# Tuning an antibody Fv against a Pseudomonas DksA C4-type domain protein

The target is a DksA C4-type domain-containing protein from Pseudomonas, possibly one domain of it, and the binder is an antibody Fv. Every structure here, and every gain, loss or tie, is computed rather than measured.

Target sequence: MLTREQLEQLGEHLRGTCKQIGAAVEELELGNDVDETRLEADLLDVDTELCVHCGWWHEVSELQYSEQEGGGLCEQCCDELGVEFE

Starting design: VH: QVQLVQSGGEVKKPGASVKVSCKASGYDFDNMNISWVRQAPGQGLEWMGWIKEFRGTAKYAQKVQGRVSMTIDTHTSTANMELRSLRSDDTAVYYCAKRIPPSPKGKEKKQKEVWGQGTTVTVSS VL: DVVMTQSPLSLPVTLGQPASISCRSSQSKRKRKGKSRISWFQQRPGQSPRRLIYKASNLDSGVPDRFSGSGSGTDFTLKISRVEAEDVGVYYCMQVLQIVRTFGGGTKVEIK

Modelled complex:
């Protein structure tokens, strides 16, 4: 379980990258035996969300929910998929 | 600086297969996203298909559906396109292309698209 | 199936003068609402294609601002405000619809 401060540190480290959670946790020495699925959900609380198409981490406000893709999409991926953004 | 370097040209007989490779360098690539486009002699551009690394999805143009396979080898940062059952009208220059997203933490805010140098495939009896 | 029609097929231009290339998209039976997903490409003789414009009017990184794109719906235009010798080549429009990409037939730009 990450503390709120650790979760914020992780979110800041991930945003603007395509790093996997496990790699980021290891780089930041935030502990072992983490549940990556739970961390992905927890990261939403610190304004950090994964684009489900390209795998890059963003601020939540930068993504648009897509029912078709089952998650948030960044503008570039909306352009690639030919879908409307905003 | 991102570069895409493609494999060398090939001469093939009808019915054979060809594999064109596209190696990416000059960036941190955990999530490759590669389009393939070909151009027959004296003709325009024709989209062949697209593949992404993240959650492993590919989509192919209808004209080549069933004859083409696209893969990404993340260990070597190399995308591959294999076209099987070659015909004379598959003679073309084959290009790979990759979109480079703007970095939220960098100075660049515009998109960029990088193309490989092309691979000439000649199919003749 | 989308068909992209370019005009003219050949465009002789004078150095320093403006040039304009048109692209028209056919409508599919499943008409899409929303913004244009048109890109413009340049292919100089003997070179790989290079994207100039994405999303109808946005310049790709490193593309000179003498290039501009406009249009909406089914009709799109690429303009070169002042043609330079290096602008010789073939120009293609391309539309994305649900990942599928369709190129226009090309417009060859030549210096008179």
């Amino acid at each position: 379980m990450l503390t709120r401060e650790q979760l914020e540190q992780l979110g800041e480290h991930l945003r603007g990258t395509c790093k996997q959670i496990g790699a980021a946790v290891e780089e930041l020495e935030l502990g072992n035996d983490v549940d990556e699925t739970r961390l992905e959900a927890d990261l939403l609380d610190v304004d950090t969300e994964l684009c489900v198409h390209c795998g890059w981490w963003h601020e939540v406000s930068e993504l648009q929910y897509s029912e078709q893709e089952g998650g948030g999409l960044c503008e570039q991926c909306c352009d690639e998929l030919g879908v409307e953004f905003e | 600086q991102v570069q895409l370097v493609q494999s060398g040209g090939e001469v093939k007989k009808p019915g054979a297969s060809v594999k064109v490779s596209c190696k990416a360098s000059g960036y941190d690539f955990d999530n490759m996203n590669i389009s393939w486009v070909r151009q027959a002699p004296g003709q325009g551009l024709e989209w062949m298909g697209w593949i992404k690394e993240f959650r492993g999805t590919a989509k192919y143009a209808q004209k080549v559906q069933g004859r083409v396979s696209m893969t990404i080898d993340t260990h070597t940062s190399t995308a591959n396109m294999e076209l099987r059952s070659l015909r004379s009208d598959d003679t073309a220059v084959y290009y790979c292309a990759k979109r480079i997203p703007p970095s939220p933490k960098g100075k660049e805010k515009k998109q960029k698209e990088v193309w490989g140098q092309g691979t000439t495939v000649t199919v003749s009896s | 199936d989308v068909v992209m029609t370019q005009s003219p097929l050949s465009l002789p231009v004078t150095l320093g003068q403006p040039a304009s290339i048109s692209c028209r998209s056919s409508q599919s039976k499943r008409k899409r609402k929303g913004k244009s997903r048109i890109s413009w490409f340049q292919q100089r003789p003997g070179q790989s294609p290079r994207r100039l414009i994405y999303k109808a009017s946005n310049l790709d990184s490193g593309v000179p601002d003498r290039f501009s794109g406009s249009g909406s719906g089914t009709d799109f235009t690429l303009k070169i405000s002042r043609v330079e010798a290096e602008d010789v080549g073939v120009y293609y429009c391309m539309q994305v619809l649900q990942i599928v990409r369709t190129f226009g037939g090309g417009t060859k730009v030549e210096i008179k």

Binder residues are marked VH or VL, and numbering is sequential along each chain rather than following an antibody scheme.

The starting design sits across two patches. On the first, VH F54 lies against target L50 and the V52 to G55 stretch, while VH N31 and VH K52 hydrogen-bond to that stretch's backbone. Nearby, VH P101 meets target W56 and VH P104 meets target G16. The second patch is an acidic helix and the loop after it. Here VH R99 and VL R101 form salt bridges with target E80, VL R37 with target D79 and E84, and VL K55 with target E75.

Each round changes the best design so far, called the incumbent.

## Round 1: VH P101Y and VH P102H

Pairing VH P101Y with VH P102H is worth a look, because it is predicted to impair binding. The two CDR-H3 prolines rest on target W56 and Q76, respectively. The variant cannot be placed reliably, so its contacts offer no explanation and neither change can be singled out. The starting design remains the incumbent.

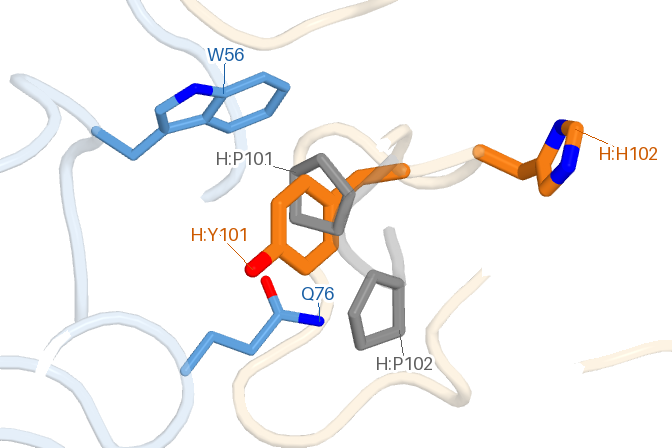
VH P101Y and VH P102H laid onto the earlier pose, with old side chains gray, new ones orange, and target W56 and Q76 blue. Here and below, any dashes link polar atoms that lie close in one sampled model; some don't hold up in repeat predictions, and the text doesn't count them.

## Round 2: VH F54W

The predicted effect of VH F54W on affinity is detrimental. In CDR-H2, the phenylalanine covers target L50 and V52 through G55. The larger indole may not fit that surface, although without a dependable pose this is only an inference. The phenylalanine stays.

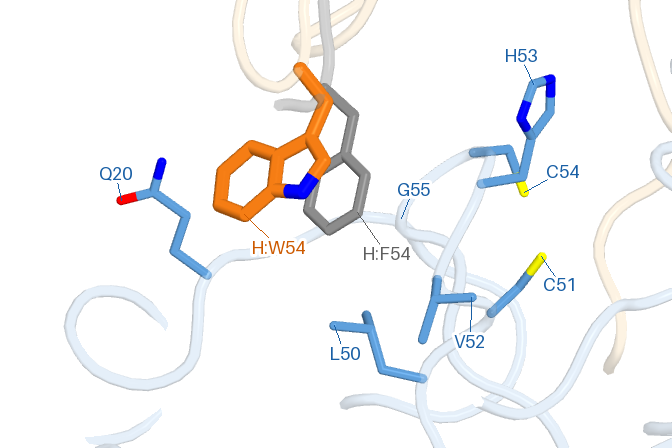
VH F54W laid onto the earlier pose, beside target Q20 and L50 through G55.

## Round 3: VH N31M and VH P102H

Relative to the incumbent, VH N31M with VH P102H makes the modelled interaction stronger. In CDR-H1, VH N31 touches target C18 and hydrogen-bonds to the backbone of target C54 and G55. Methionine instead lies along target V52 through G55, with a main-chain hydrogen bond to C54. VH H102 keeps the proline's packing on target Q76 and adds a backbone hydrogen bond to it.

The pose shifts. VH N33 engages target H53 and VH W50 reaches target L81, while VH F54 leaves target L50. Hydrogen bonds from VH W50 to target E80 and from VH K52 to target H53 disappear. The new contacts plausibly outweigh these losses, but the credit belongs to the pair. Both changes carry forward.

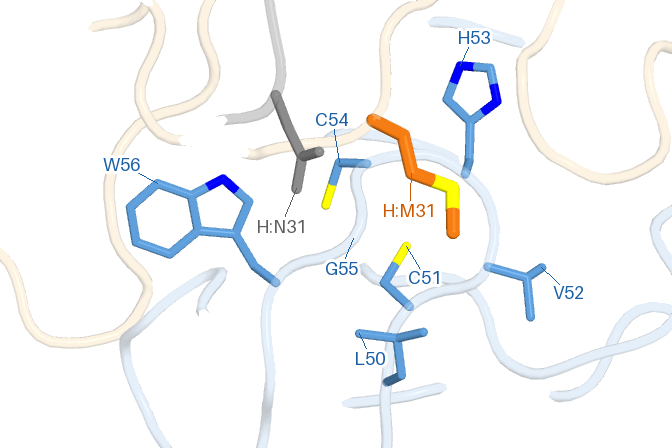
VH N31M beside target L50 through W56.

## Round 4: VH M31I

Due to VH M31I, the predicted interaction is severely undermined. Methionine follows the target's V52 to G55 stretch, whereas isoleucine yields no trustworthy pose. Both are hydrophobic, so shape is the likelier issue: a branch next to the backbone may obstruct the close approach to target C54. The incumbent holds.

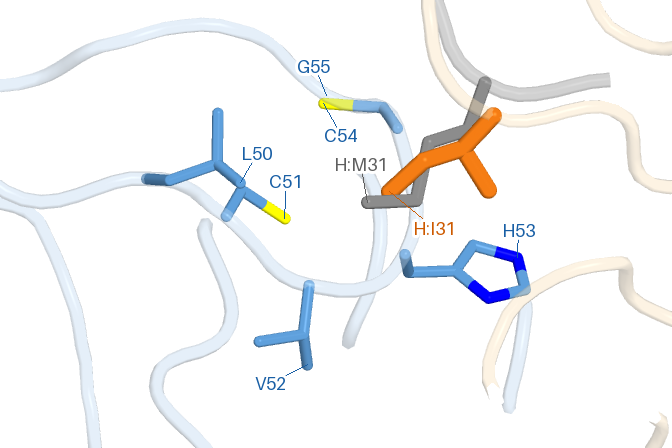
VH M31I beside target L50 through G55.

## Round 5: VH P101Y

In models of the complex, the VH P101Y variant binds far less favorably than the incumbent. The proline only grazes target C54, W56 and Q76 at this stage, and the tyrosine variant has no reliable placement. So large a cost at so light a contact suggests that proline shapes CDR-H3, or that space here is tight. The change is dropped.

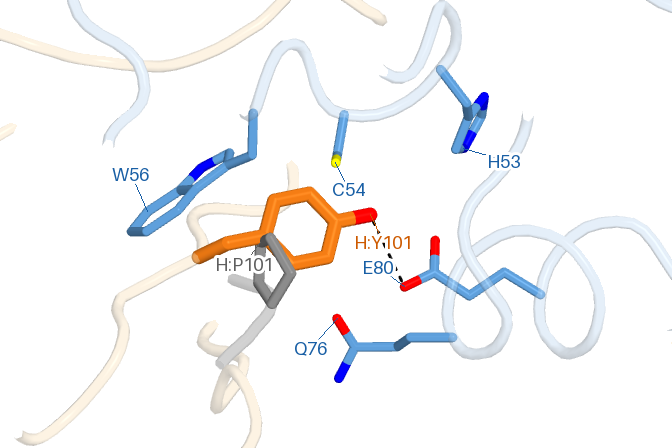
VH P101Y among target H53, C54, W56, Q76 and E80.

## Round 6: VL R37Y

VL R37Y deserves attention, because it is predicted to improve binding. The CDR-L1 arginine forms a salt bridge with target D79 and a hydrogen bond to the backbone of target V83. Tyrosine gives up both but still rests against D79. Elsewhere, VL R32 gains a salt bridge with target E84, VL K55 loses its bridge to target E75, and VH Q111 loses a hydrogen bond to target Q76.

The contacts alone do not explain the gain. A neutral ring may ease charge crowding in a loop rich in lysine and arginine. VL Y37 joins the incumbent.

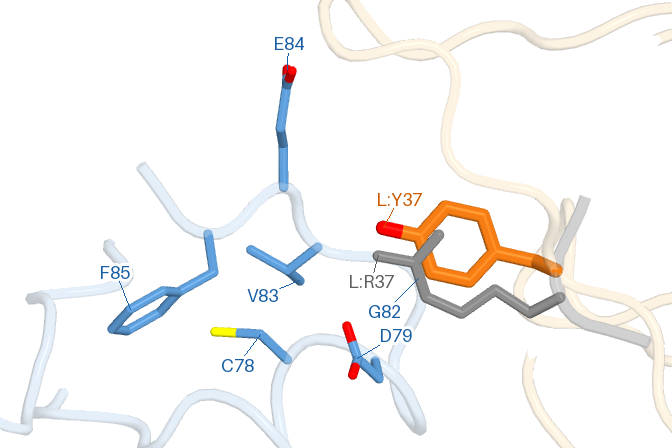
VL R37Y near target D79, G82, V83 and E84.

## Round 7: VH F54V

The expected effect of VH F54V on affinity is unfavorable. The phenylalanine now rests only on target V52, and valine keeps that contact. However, VH D30 leaves target C18, and the bridge from VL R32 to target E84 breaks. The ring may help seat the binder in a way that a short side chain cannot. The incumbent is unchanged.

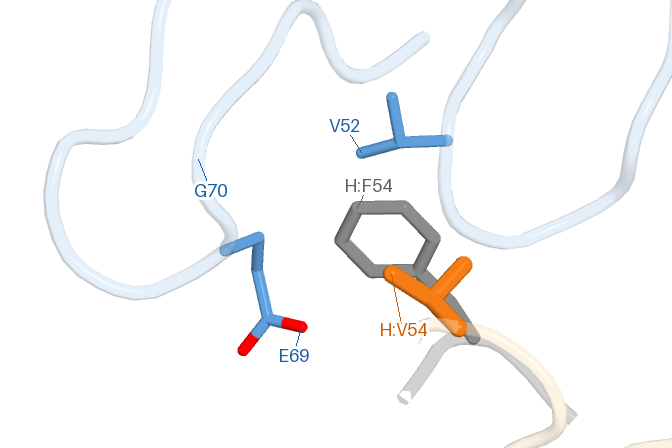
VH F54V with target V52, E69 and G70.

## Round 8: VH P101S and VL Y37L

Compared with the incumbent, VH P101S with VL Y37L makes the computed interaction much weaker. Serine gives up the proline's packing on target C54 and W56 and merely brushes target Q76. Leucine touches target G82 where tyrosine touches D79. VH M31 and VH N33 also lose their packing on target H53, and VH P104 leaves target G16. A looser CDR-H3 could explain this, but the two changes are not separated. Neither is kept.

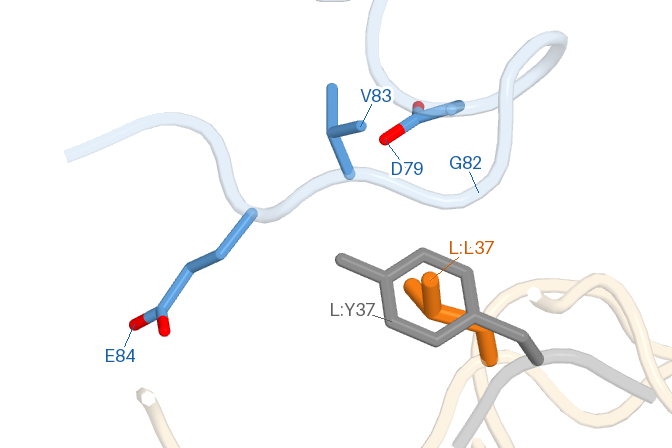
VL Y37L near target D79, G82, V83 and E84.

## Round 9: VH K52H

With VH K52H, the modelled interaction is badly undermined. The CDR-H2 lysine lies against target H53 and forms a salt bridge with target E69. Histidine is shorter and mostly neutral, so it probably cannot do both jobs, though the variant's pose is too uncertain to check. The lysine stays.

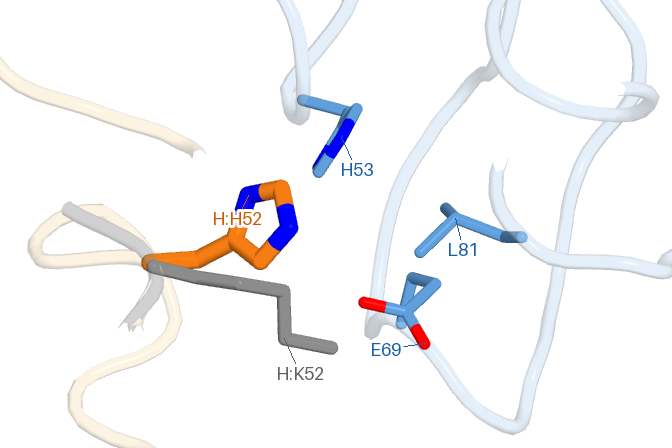
VH K52H laid onto the earlier pose, with target H53, E69 and L81.

## Round 10: VH Q111R

In the computed complex, the VH Q111R variant binds more favorably than the incumbent. The CDR-H3 glutamine hardly reaches target Q76. Arginine packs against both Q76 and D79 on the target helix and forms a salt bridge with D79, so its length and positive charge appear to suit this acidic surface. VL I99 also picks up target Q68, while VH D30 loses target C18 and VL R32 loses its bridge to target E84. VH R111 carries forward.

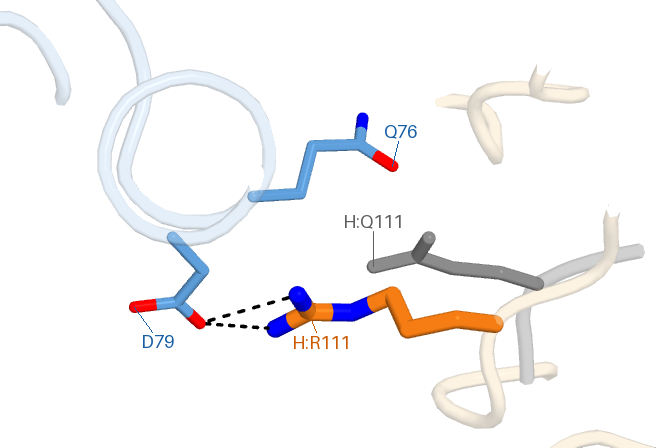
VH Q111R with target Q76 and D79.

## Round 11: VH P101Y

VH P101Y merits another look on this incumbent, because it is still predicted to impair binding. The proline rests on target C54 and W56. Tyrosine packs against target H53, C54, Q76, C77 and E80, hydrogen-bonds to H53 and E80, and makes a backbone hydrogen bond to W56. VH W50 gains packing on target E80, while VH D28 leaves target W56.

The richer contacts do not explain the decline, which may reflect the loss of proline's restraint on the loop. The incumbent stands.

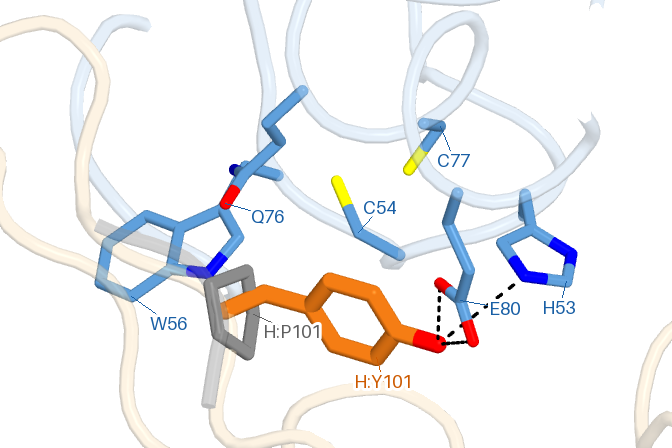
VH P101Y among target H53, C54, W56, Q76, C77 and E80.

## Round 12: VH F29W and VH K52L

The predicted effect of VH F29W with VH K52L on affinity is strongly detrimental. Either ring at VH position 29 only skims target C18. Leucine keeps the lysine's contact with target H53 but cannot pair with target E69. The pose shifts, drawing VH M31 off target V52 and H53 and onto C18. The lost charge is a plausible cause, consistent with round 9, but the bulky tryptophan may contribute. Both changes are discarded.

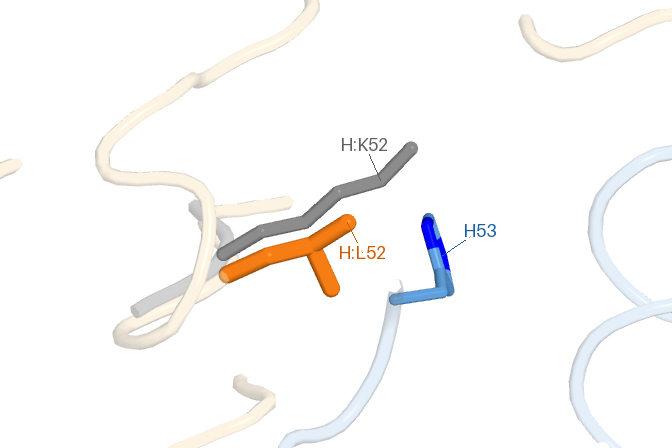
VH K52L beside target H53, with the old binder laid onto the new pose.

## Round 13: VH P104S

Relative to the incumbent, VH P104S makes the predicted interaction far weaker. This CDR-H3 proline nestles against target G16, W56 and H58, whereas serine scarcely reaches G16. The binder shifts, separating VH D28 from target W56 and VH M31 from target V52 and H53. New hydrogen bonds from VH N33 to target E80 and from VH K52 to target H53 do not compensate. The proline ring seems to anchor the pose, and it stays.

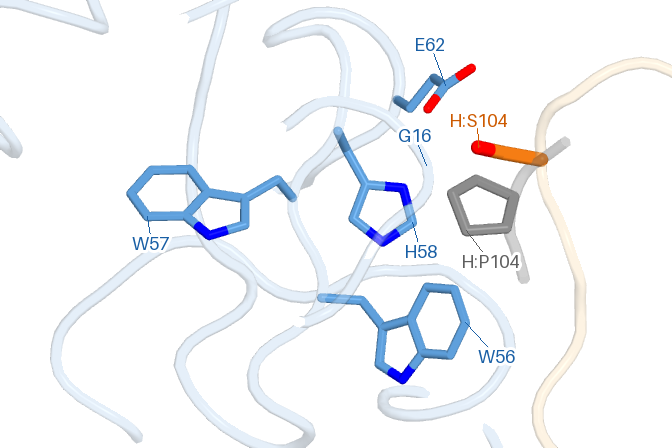
VH P104S near target G16, W56, W57, H58 and E62.

## Round 14: VH D28N and VL R101K

Due to VH D28N and VL R101K together, the computed interaction is greatly undermined. VH D28 rests on target W56, while asparagine finds no lasting contact. In CDR-L3, VL R101 hydrogen-bonds to the backbone of target E80, while lysine only grazes E80 and L81. VL K31 and VL R32 gain contacts with target E84, apparently too little to make up the difference. Both changes look conservative, yet each removes a contact, and either could be responsible. Neither is kept.

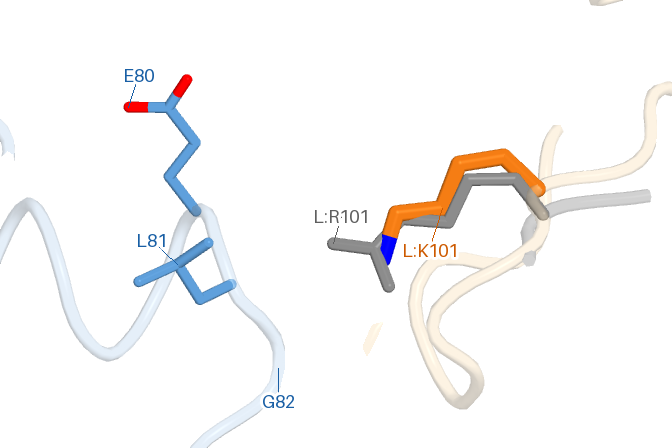
VL R101K with target E80, L81 and G82.

## Round 15: VH M31N and VH P101Y

In the modelled complex, the variant with VH M31N and VH P101Y binds much less favorably than the incumbent. Asparagine bonds to the backbone of target C54 and returns to target C18, abandoning methionine's packing along V52 to G55. Tyrosine touches only target W56. The pose shifts, and VH N33 loses target H53. The drop exceeds that of VH P101Y alone in round 11, suggesting that removing methionine adds a cost. The incumbent holds.

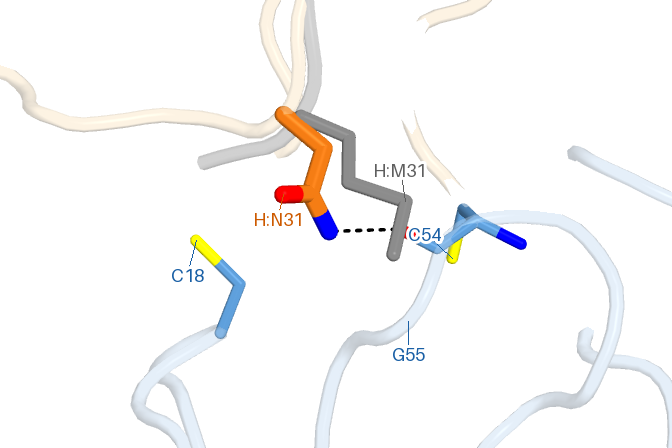
VH M31N with target C18, C54 and G55, the old binder laid onto the new pose.

## Round 16: VH F54W

VH F54W is worth revisiting, because here it is predicted to impair binding severely. Tryptophan keeps the phenylalanine's contact with target V52 and adds a hydrogen bond to the backbone of target E69, so the contacts leave the loss unexplained. With valine also disfavored, the site seems to prefer phenylalanine's size and shape. The change is dropped.

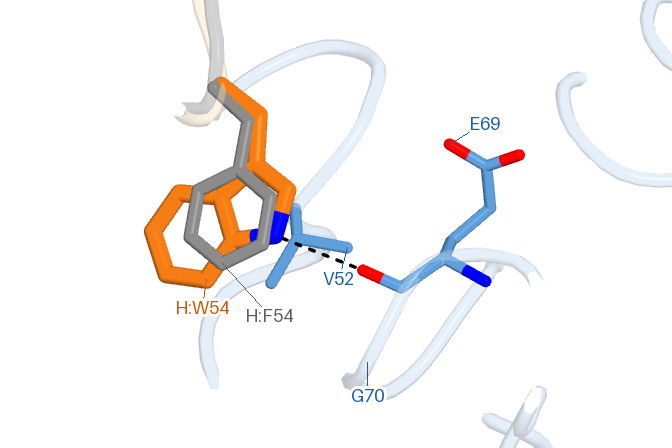
VH F54W with target V52, E69 and G70.

## Round 17: VH P104I

The expected effect of VH P104I on affinity is highly detrimental. Isoleucine keeps target G16 but loses the proline's contacts with target W56 and H58. As with serine, the pose shifts, VH D28 leaves target W56, and VH M31 leaves target V52 and H53. Since polar and hydrophobic replacements fare alike, proline's ring geometry is probably what matters. VH P104 remains.

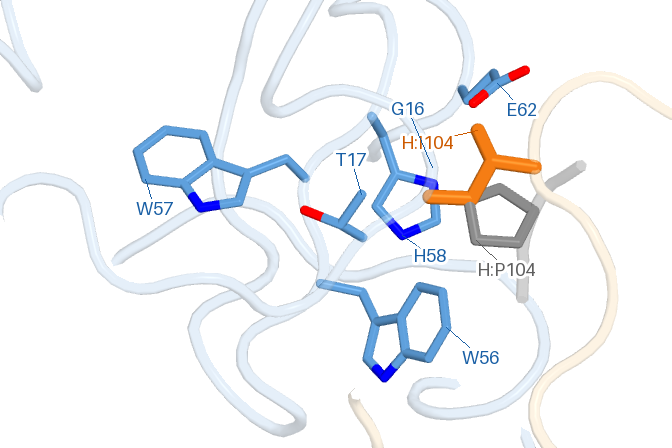
VH P104I near target G16, T17, W56 and H58.

## Round 18: VH M31Y

Relative to the incumbent, VH M31Y makes the predicted interaction neither clearly stronger nor weaker. Tyrosine reproduces methionine's packing along target V52 to G55 and its main-chain hydrogen bond with C54. VH K105 gains a hydrogen bond to the backbone of target R15, while VL I99 loses target Q68. The position appears to accept large side chains that, unlike isoleucine, do not branch next to the backbone. The incumbent keeps methionine.

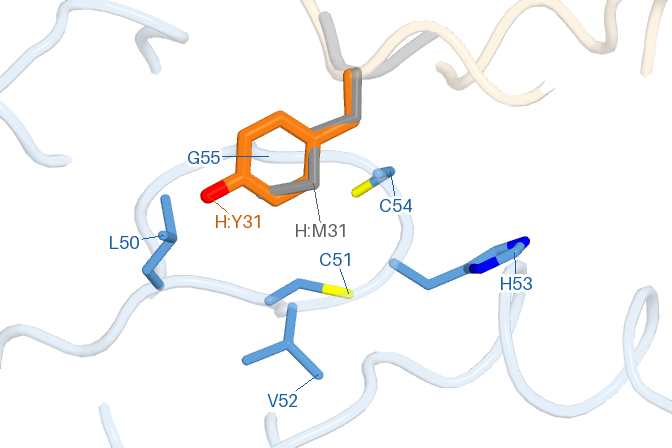
VH M31Y beside target L50 through G55.

## The resulting design

The best design overall is the one from round 10, carrying VH N31M, VH P102H, VH Q111R and VL R37Y. It is predicted to bind far better than the start, with moderate confidence in the modelled interface.

Final design: VH: QVQLVQSGGEVKKPGASVKVSCKASGYDFDMMNISWVRQAPGQGLEWMGWIKEFRGTAKYAQKVQGRVSMTIDTHTSTANMELRSLRSDDTAVYYCAKRIPHSPKGKEKKRKEVWGQGTTVTVSS VL: DVVMTQSPLSLPVTLGQPASISCRSSQSKRKRKGKSYISWFQQRPGQSPRRLIYKASNLDSGVPDRFSGSGSGTDFTLKISRVEAEDVGVYYCMQVLQIVRTFGGGTKVEIK

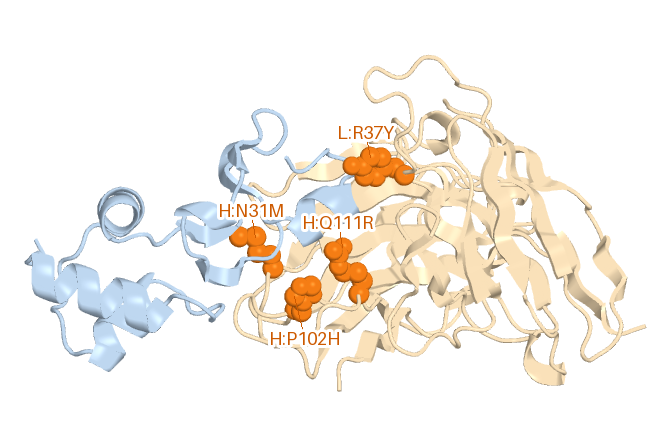
The whole final complex, with the target pale blue, the binder pale orange, and side chains that differ from the start as orange spheres.

## What this target wants from a binder

Along target V52 to G55, the predictions favor broad packing and a main-chain hydrogen bond, supplied by methionine or tyrosine at VH 31. They prefer phenylalanine at VH 54 against target V52, and lysine at VH 52 spanning target H53 and E69. Around target W56, they favor prolines at VH 101 and VH 104.

On the acidic helix, they favor arginine at VH 111 for target D79, but tyrosine over arginine at VL 37, which ends up against target G82. VH H102 on target Q76, VH D28 on target W56 and VL R101 on the backbone of target E80 also belong to the favored interface, although none is tested alone.

The predictions argue against replacing the prolines at VH 101 and VH 104, putting isoleucine at VH 31, resizing the side chain at VH 54, or removing the charge at VH 52. Extra contacts are no guarantee: the favored side chains are those that appear to fit while preserving loop shape and the binder's seating across both patches.